Editing a minibinder against a Dinghuibacter DUF4878 protein

The target was a DUF4878 domain-containing protein from Dinghuibacter, with this sequence: MRKYTYLLLALVAGLWSACHAPYAKPSDPTEAGRDFINATLKADYAIADGYILQDTLNQSTYRRYKQQYTSLPDAEKDSYAKASLVIYSVDKPSDSTAVIDFSNTYKNERSRVFLVRKGGEWWVDFAKMFTDTTSAK

The starting design was a helical minibinder of 63 residues: LRVLRRMRELMARFLKNPESVSYEEMREAADEIARVPKESFTSKEQFFIRFFLIPVKEAEEAQ

Folding the sequences together gives this model.
Amino acid sequence: MRKYTYLLLALVAGLWSACHAPYAKPSDPTEAGRDFINATLKADYAIADGYILQDTLNQSTYRRYKQQYTSLPDAEKDSYAKASLVIYSVDKPSDSTAVIDFSNTYKNERSRVFLVRKGGEWWVDFAKMFTDTTSAK
Amino acid sequence: LRVLRRMRELMARFLKNPESVSYEEMREAADEIARVPKESFTSKEQFFIRFFLIPVKEAEEAQ
Repeated sequence: MRKYTYLLLALVAGLWSACHAPYAKPSDPTEAGRDFINATLKADYAIADGYILQDTLNQSTYRRYKQQYTSLPDAEKDSYAKASLVIYSVDKPSDSTAVIDFSNTYKNERSRVFLVRKGGEWWVDFAKMFTDTTSAK
Repeated sequence: LRVLRRMRELMARFLKNPESVSYEEMREAADEIARVPKESFTSKEQFFIRFFLIPVKEAEEAQ
């Protein structure tokens, strides 16, 4: 067995790890929200999961969302993955909160994502997307 | 209407504890609300329907 064959395989494995550098959450809430929404459109749960605020309600609501989304036909999932994010506004009520009003080019229906800063990171209050009553009143 | 009341009760259960509502309950709700005009629902209810009920219906119809 040639030493260079094992070294080459080790190099390729190392390259693969380096090419998959760990995702780093942005310090800017607008970019964090953009990254989260895009990750959900593409079913990139390695990224999207890391944004969900770590209380029981947020985690269980998000798990049900993922369950429902993965049940969609492949054609529907492909359509979401090809969609572009459309941001209508970003509101920053405080240094630790942000609200992004958005839609996507596949489903032209407006939604809001709520972000909170905790422990130096931006988190999504996913459950609040469904309980907030501040729209169009 | 009775359909609106039932959907709202299901939604309240779901939002307090998503695990308290089965897939079959979601499917039945999706079927029931299919005949109701979208305008009968609040924005919050329409958001819940889009995210949790419509996908169940679409998954069933694709089979």

The site on the target combined a mostly helical stretch from L57 to E76, a loop and strand from E109 to R112, and a helical patch around M129 and F130. It offered nonpolar surface alongside charges of both signs. The binder met it mainly with helix 1, the following loop and helix 3.

Nothing was measured in a laboratory: all structures and effects on binding were computed. A script chose the edits, and each mutant was built on and compared with the working design, meaning the best design up to that point.

The first mutant carried A62I, at the end of helix 3, and was predicted to impair binding. The alanine had rested against the target's P73, whereas the mutant could not be placed on the target with confidence. A branched side chain may have been too bulky there, though no reliable structure was available to show it.

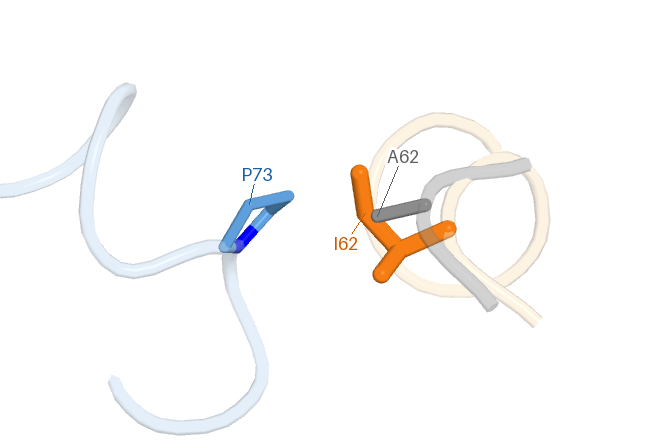
A62I near target P73, with the old side chain in gray, the new one in orange and the target's residues in blue. Only one of the repeated predictions is pictured each time, with dashes for its possible hydrogen bonds; some don't hold up in repeat predictions, and the text doesn't count them.

Pairing L15M in helix 1 with V21D in the following loop brought a large predicted loss. L15 had packed against target F130 and T131, and the backbone of V21 had formed a hydrogen bond with target R64. No dependable binding position emerged for the mutant. Either a more flexible side chain on the nonpolar patch or a new charge in the loop could have been responsible.

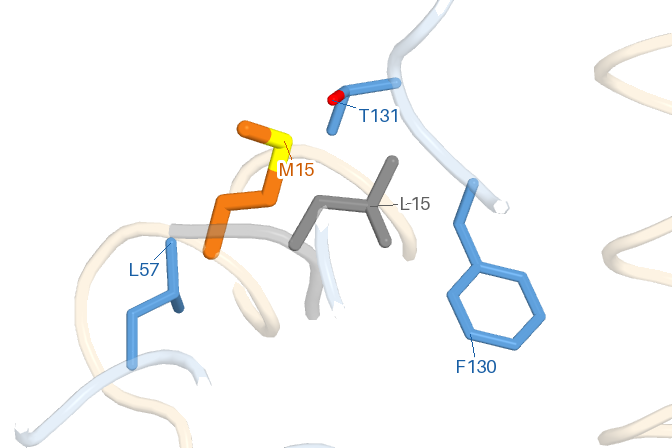
L15M laid onto the earlier design's pose, with target L57, F130 and T131.

F47W, in helix 3, left predicted binding about the same. Phenylalanine had lain against target M129 and F130, while tryptophan kept M129 and exchanged F130 for S111 and R112. The larger ring seemed to trade one surface for another of similar value, and the starting design stayed in place.

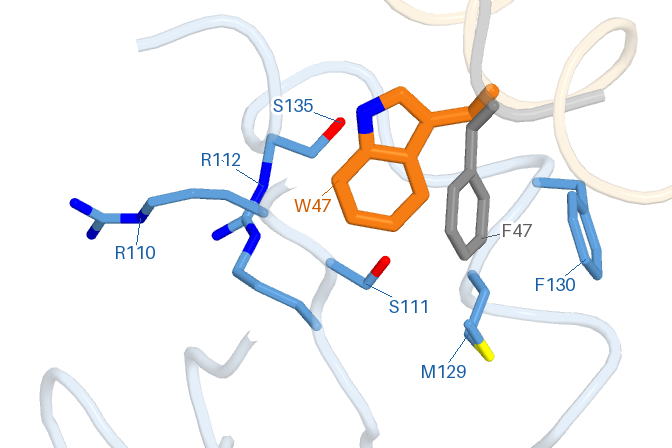
F47W among target R110, S111, R112, M129 and F130.

Next came Y23N in helix 2, which was predicted to improve binding. The tyrosine had only grazed target R64 and Q68, but asparagine formed a hydrogen bond with R64. Elsewhere, binder E58 settled against target L72. An amide oxygen is a good acceptor for arginine, so a short polar side chain probably suited this spot better than a loosely engaged ring. This mutant became the working design.

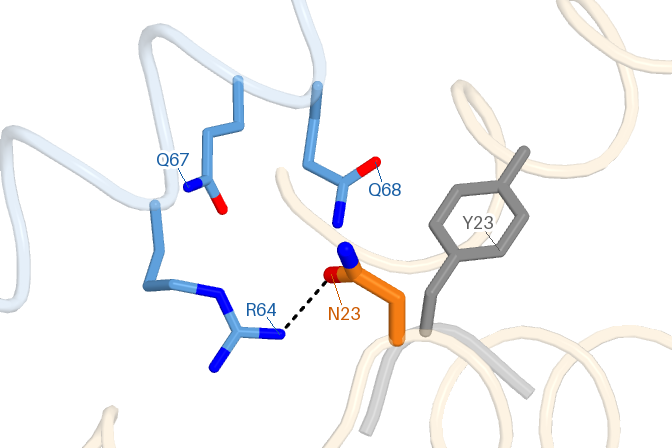
Y23N beside target R64, Q67 and Q68.

With F51Y in helix 3, the prediction hardly moved. Both rings packed against target Y65, M129 and F130, and the tyrosine added a hydrogen bond to target S111. A hydroxyl must give up water to enter an interface, and the new bond may only have repaid that cost. The edit was not kept.

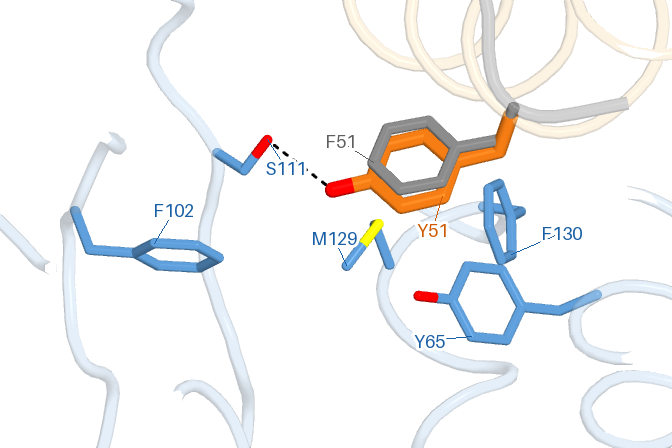
F51Y with target Y65, F102, S111, M129 and F130.

P55Q, farther along helix 3, was predicted to impair binding severely. Proline had sat against target Q68 and L72, and with glutamine the complex could no longer be modelled reliably. Although proline is usually unwelcome within a helix, its compact ring or its effect on the backbone may have helped this helix fit the target.

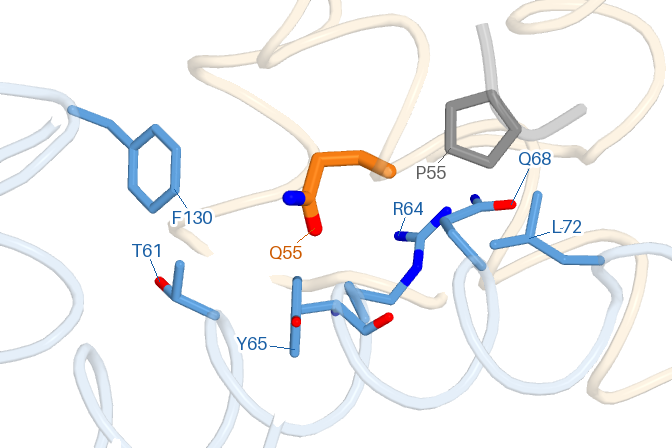
P55Q laid onto the earlier design's pose, near target R64, Y65, Q68 and L72.

At the start of helix 3, S43D produced a predicted gain. Serine had merely brushed A136 and K137 at the target's end, whereas aspartate made a salt bridge with target R112. Other contacts appeared too: binder N23 hydrogen-bonded to target Q68, and binder F47 and F52 packed against target M129 and T61, respectively. The charge pair plausibly anchored this end of the helix. S43D joined Y23N in the working design.

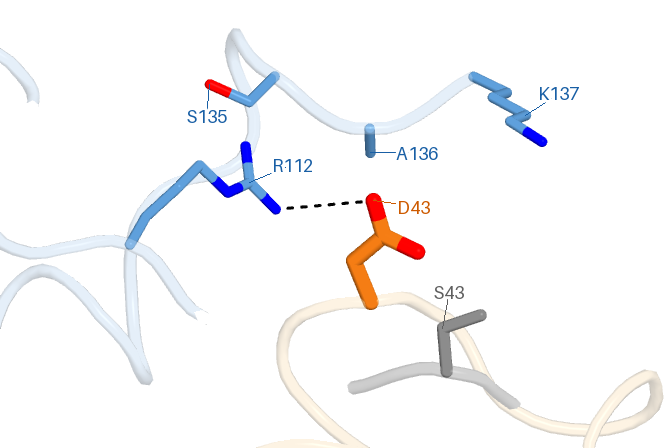
S43D near target R112, S135, A136 and K137.

The next mutant combined V21S in the loop with E58Y in helix 3, and the predicted loss was large. Serine preserved the backbone hydrogen bond to target R64. Tyrosine stayed against target L72, reached P73 and removed a negative charge from beside target E76. Binder F52 also gained a backbone hydrogen bond to target Q68, but binder N23 lost its bond to that residue, and binder A62 lost contact with P73. The ring may have displaced the helix end, or the loop may have needed valine. The contacts did not clearly explain so large a loss.

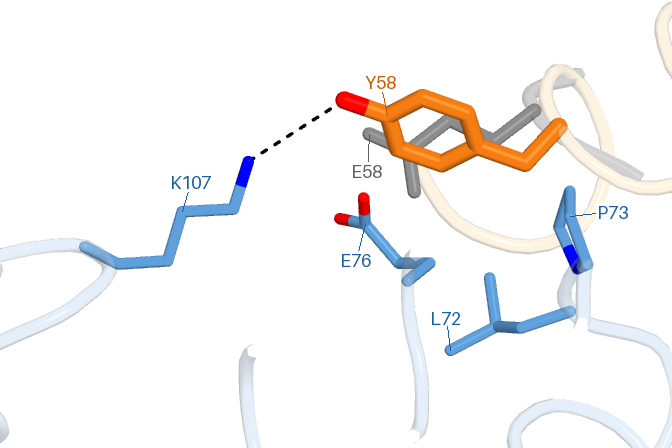
E58Y with target L72, P73, E76 and K107.

P18Y in the loop and V56E in helix 3, made together, were predicted to impair binding greatly. P18 had nestled against target L57, S60 and T61 while its backbone hydrogen-bonded to R64, and V56 had only skimmed target Q68. The mutant had no trustworthy placement. Losing the well-seated proline seemed the likelier cause, but neither edit was tried alone.

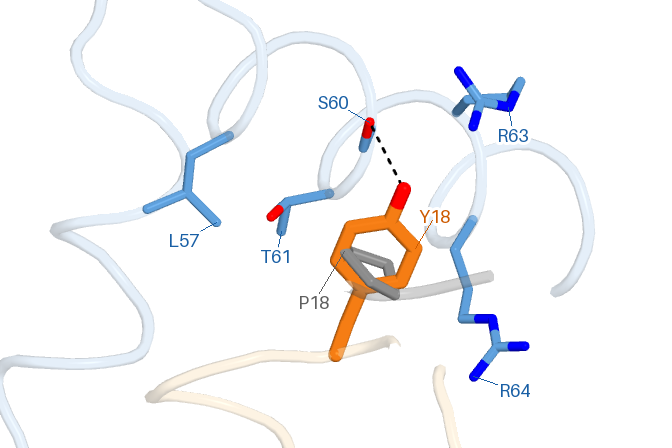
P18Y beside target L57, S60, T61, R63 and R64.

Two edits in helix 3, F47E and E58L, together gave a predicted gain. F47 had by then lain across target S111, R112, M129 and F130; glutamate kept the F130 contact and hydrogen-bonded to S111. At binder position 58, glutamate had touched target L72 while sitting near the similarly charged E76, and leucine packed against both. Binder P55 picked up contact with target L72, while binder K44 and F52 lost contact with target T131 and T61, respectively. Relief of charge repulsion and the new hydrogen bond were both plausible contributors, and their shares could not be separated. Both edits entered the working design.

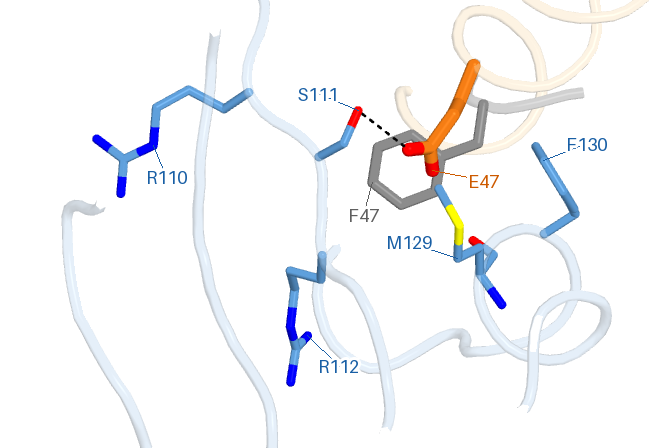
F47E among target R110, S111, R112, M129 and F130.

F48M, also in helix 3, led to a large predicted loss. The phenylalanine had made only glancing contact with target F130. Methionine made no lasting contact with the target, and the binder shifted its position. So slight a contact hardly accounted for the result, which suggested that the ring might have supported the binder's own fold or its neighbors at the interface.

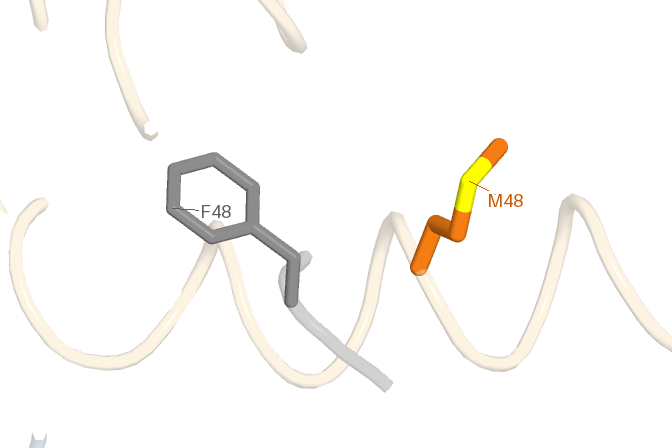
F48M, with the old binder laid onto the new pose and no target residue close enough to be drawn.

For P55E, the prediction was sharply impaired binding. The proline had been in contact with target Q68 and L72, and the glutamate mutant found no convincing position on the target. Since neutral glutamine had also fared badly, the loss of proline's shape was a better explanation than the added charge.

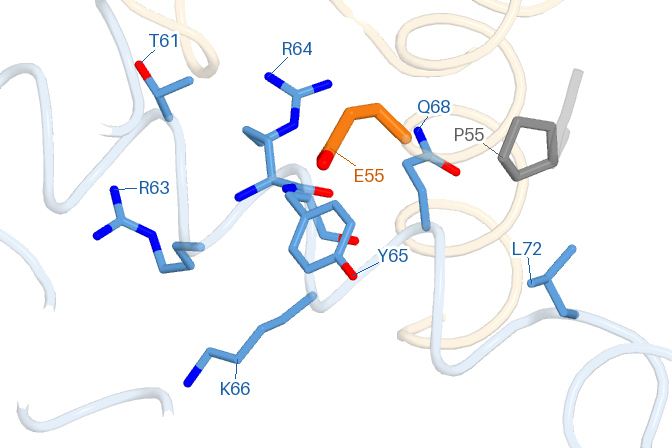
P55E laid onto the earlier design's pose, near target R64, Y65, Q68 and L72.

V56A made no appreciable difference to predicted binding. Valine and alanine each just reached target Q68, while binder K44 regained contact with target T131 and binder P55 lost contact with target L72. This position at the rim appeared to tolerate a smaller side chain without profiting from it, and the working design kept valine.

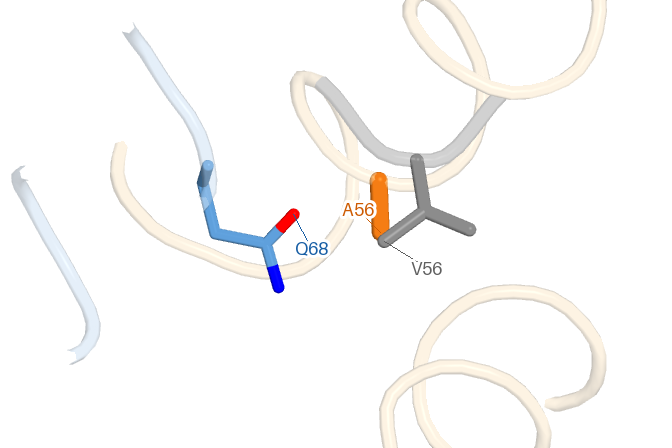
V56A next to target Q68.

In the middle of helix 3, F52S resulted in a heavy predicted loss. The ring had packed against target R64, Y65 and F130, bridging two helical parts of the site, and no reliable complex was obtained with serine. A small polar side chain probably left that largely nonpolar space unfilled.

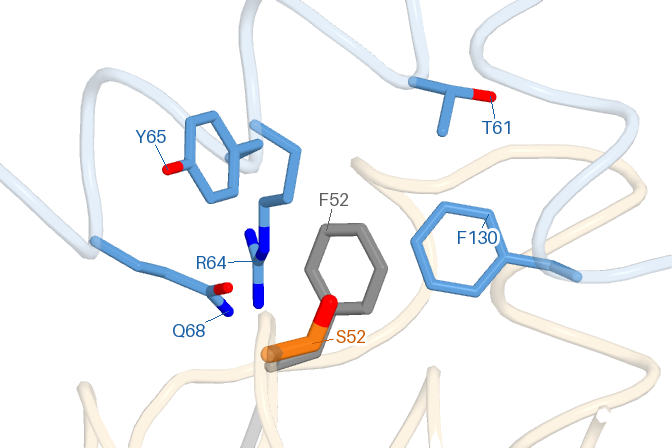
F52S with target T61, R64, Y65, Q68 and F130.

Combining E28R in helix 2 with F51Y in helix 3 left predicted binding essentially unchanged. Binder position 28 had no consistent contact with the target under either charge. The tyrosine again kept the packing against target Y65, M129 and F130 and added a hydrogen bond to S111. This matched the result for F51Y alone, suggesting that the charge reversal mattered little. Neither edit was carried forward.

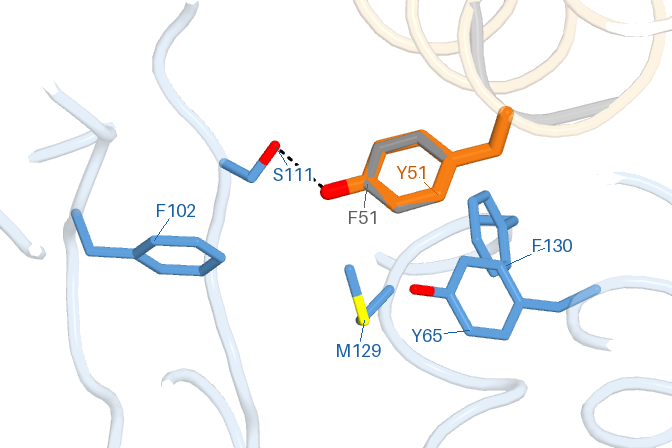
F51Y among target Y65, F102, S111, M129 and F130.

R50N, in helix 3, yielded neither a clear predicted gain nor a loss. Arginine had packed against target E109, formed a salt bridge with it and hydrogen-bonded to target S111. Asparagine still lay against E109 and hydrogen-bonded to it. Meanwhile, binder K44 gained a hydrogen bond to the backbone of target D132 but came near the positive charge of target R112. These changes may have roughly cancelled, and arginine was retained.

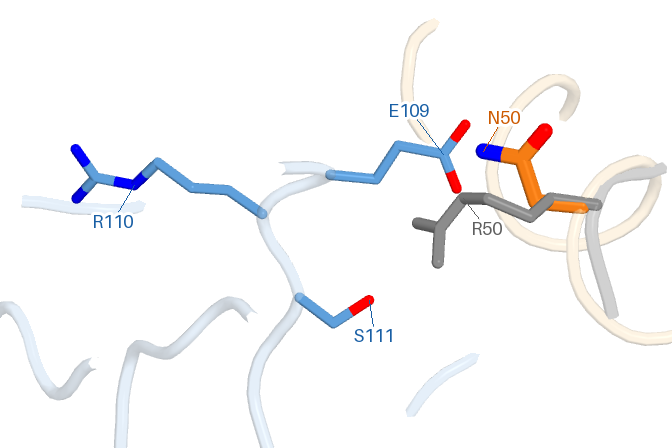
R50N beside target E109, R110 and S111.

The best design overall was the working design reached with the F47E and E58L pair, carrying Y23N, S43D, F47E and E58L. It showed a large predicted gain over the start, and its interface was modelled with confidence. Its sequence was: LRVLRRMRELMARFLKNPESVSNEEMREAADEIARVPKESFTDKEQEFIRFFLIPVKLAEEAQ

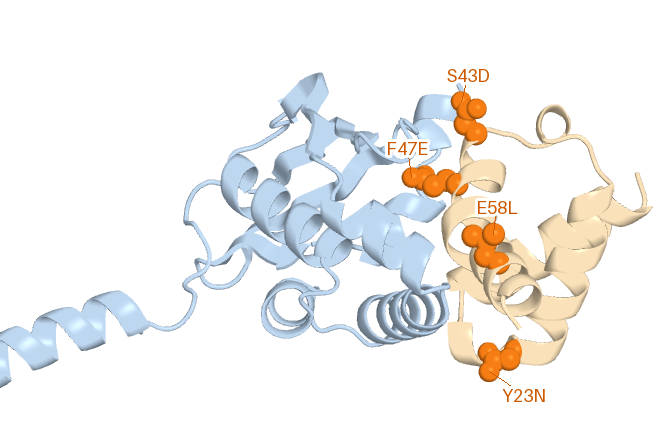
The whole final complex, with the target in pale blue, the binder in pale orange and the side chains that differ from the start as orange spheres.

Taken together, the predictions favored a binder with aromatic rings at positions 51 and 52, covering target Y65 and F130. Phenylalanine and tyrosine served about equally at 51, while serine at 52 was very costly. Around this center, the best design kept nonpolar side chains: L15 against target F130 and T131, P18 against target L57, S60 and T61, P55 against target Q68 and L72, and the small A62 against target P73. It also kept F48, which mattered despite scarcely reaching the target.

Toward the edges, the predictions favored side chains matched to the local chemistry: a short hydrogen-bonding residue at binder position 23 for target R64, and an acid at 43 for target R112. Glutamate at 47 near target S111 and leucine at 58 near target L72 and E76 were favored as a pair. Either arginine or asparagine at 50 could partner target E109. The predictions weighed against long polar replacements for binder P55, isoleucine at 62 and removal of the rings at 48 or 52. They also suggested caution at binder positions 15, 18 and 21, although those were changed only in double mutants.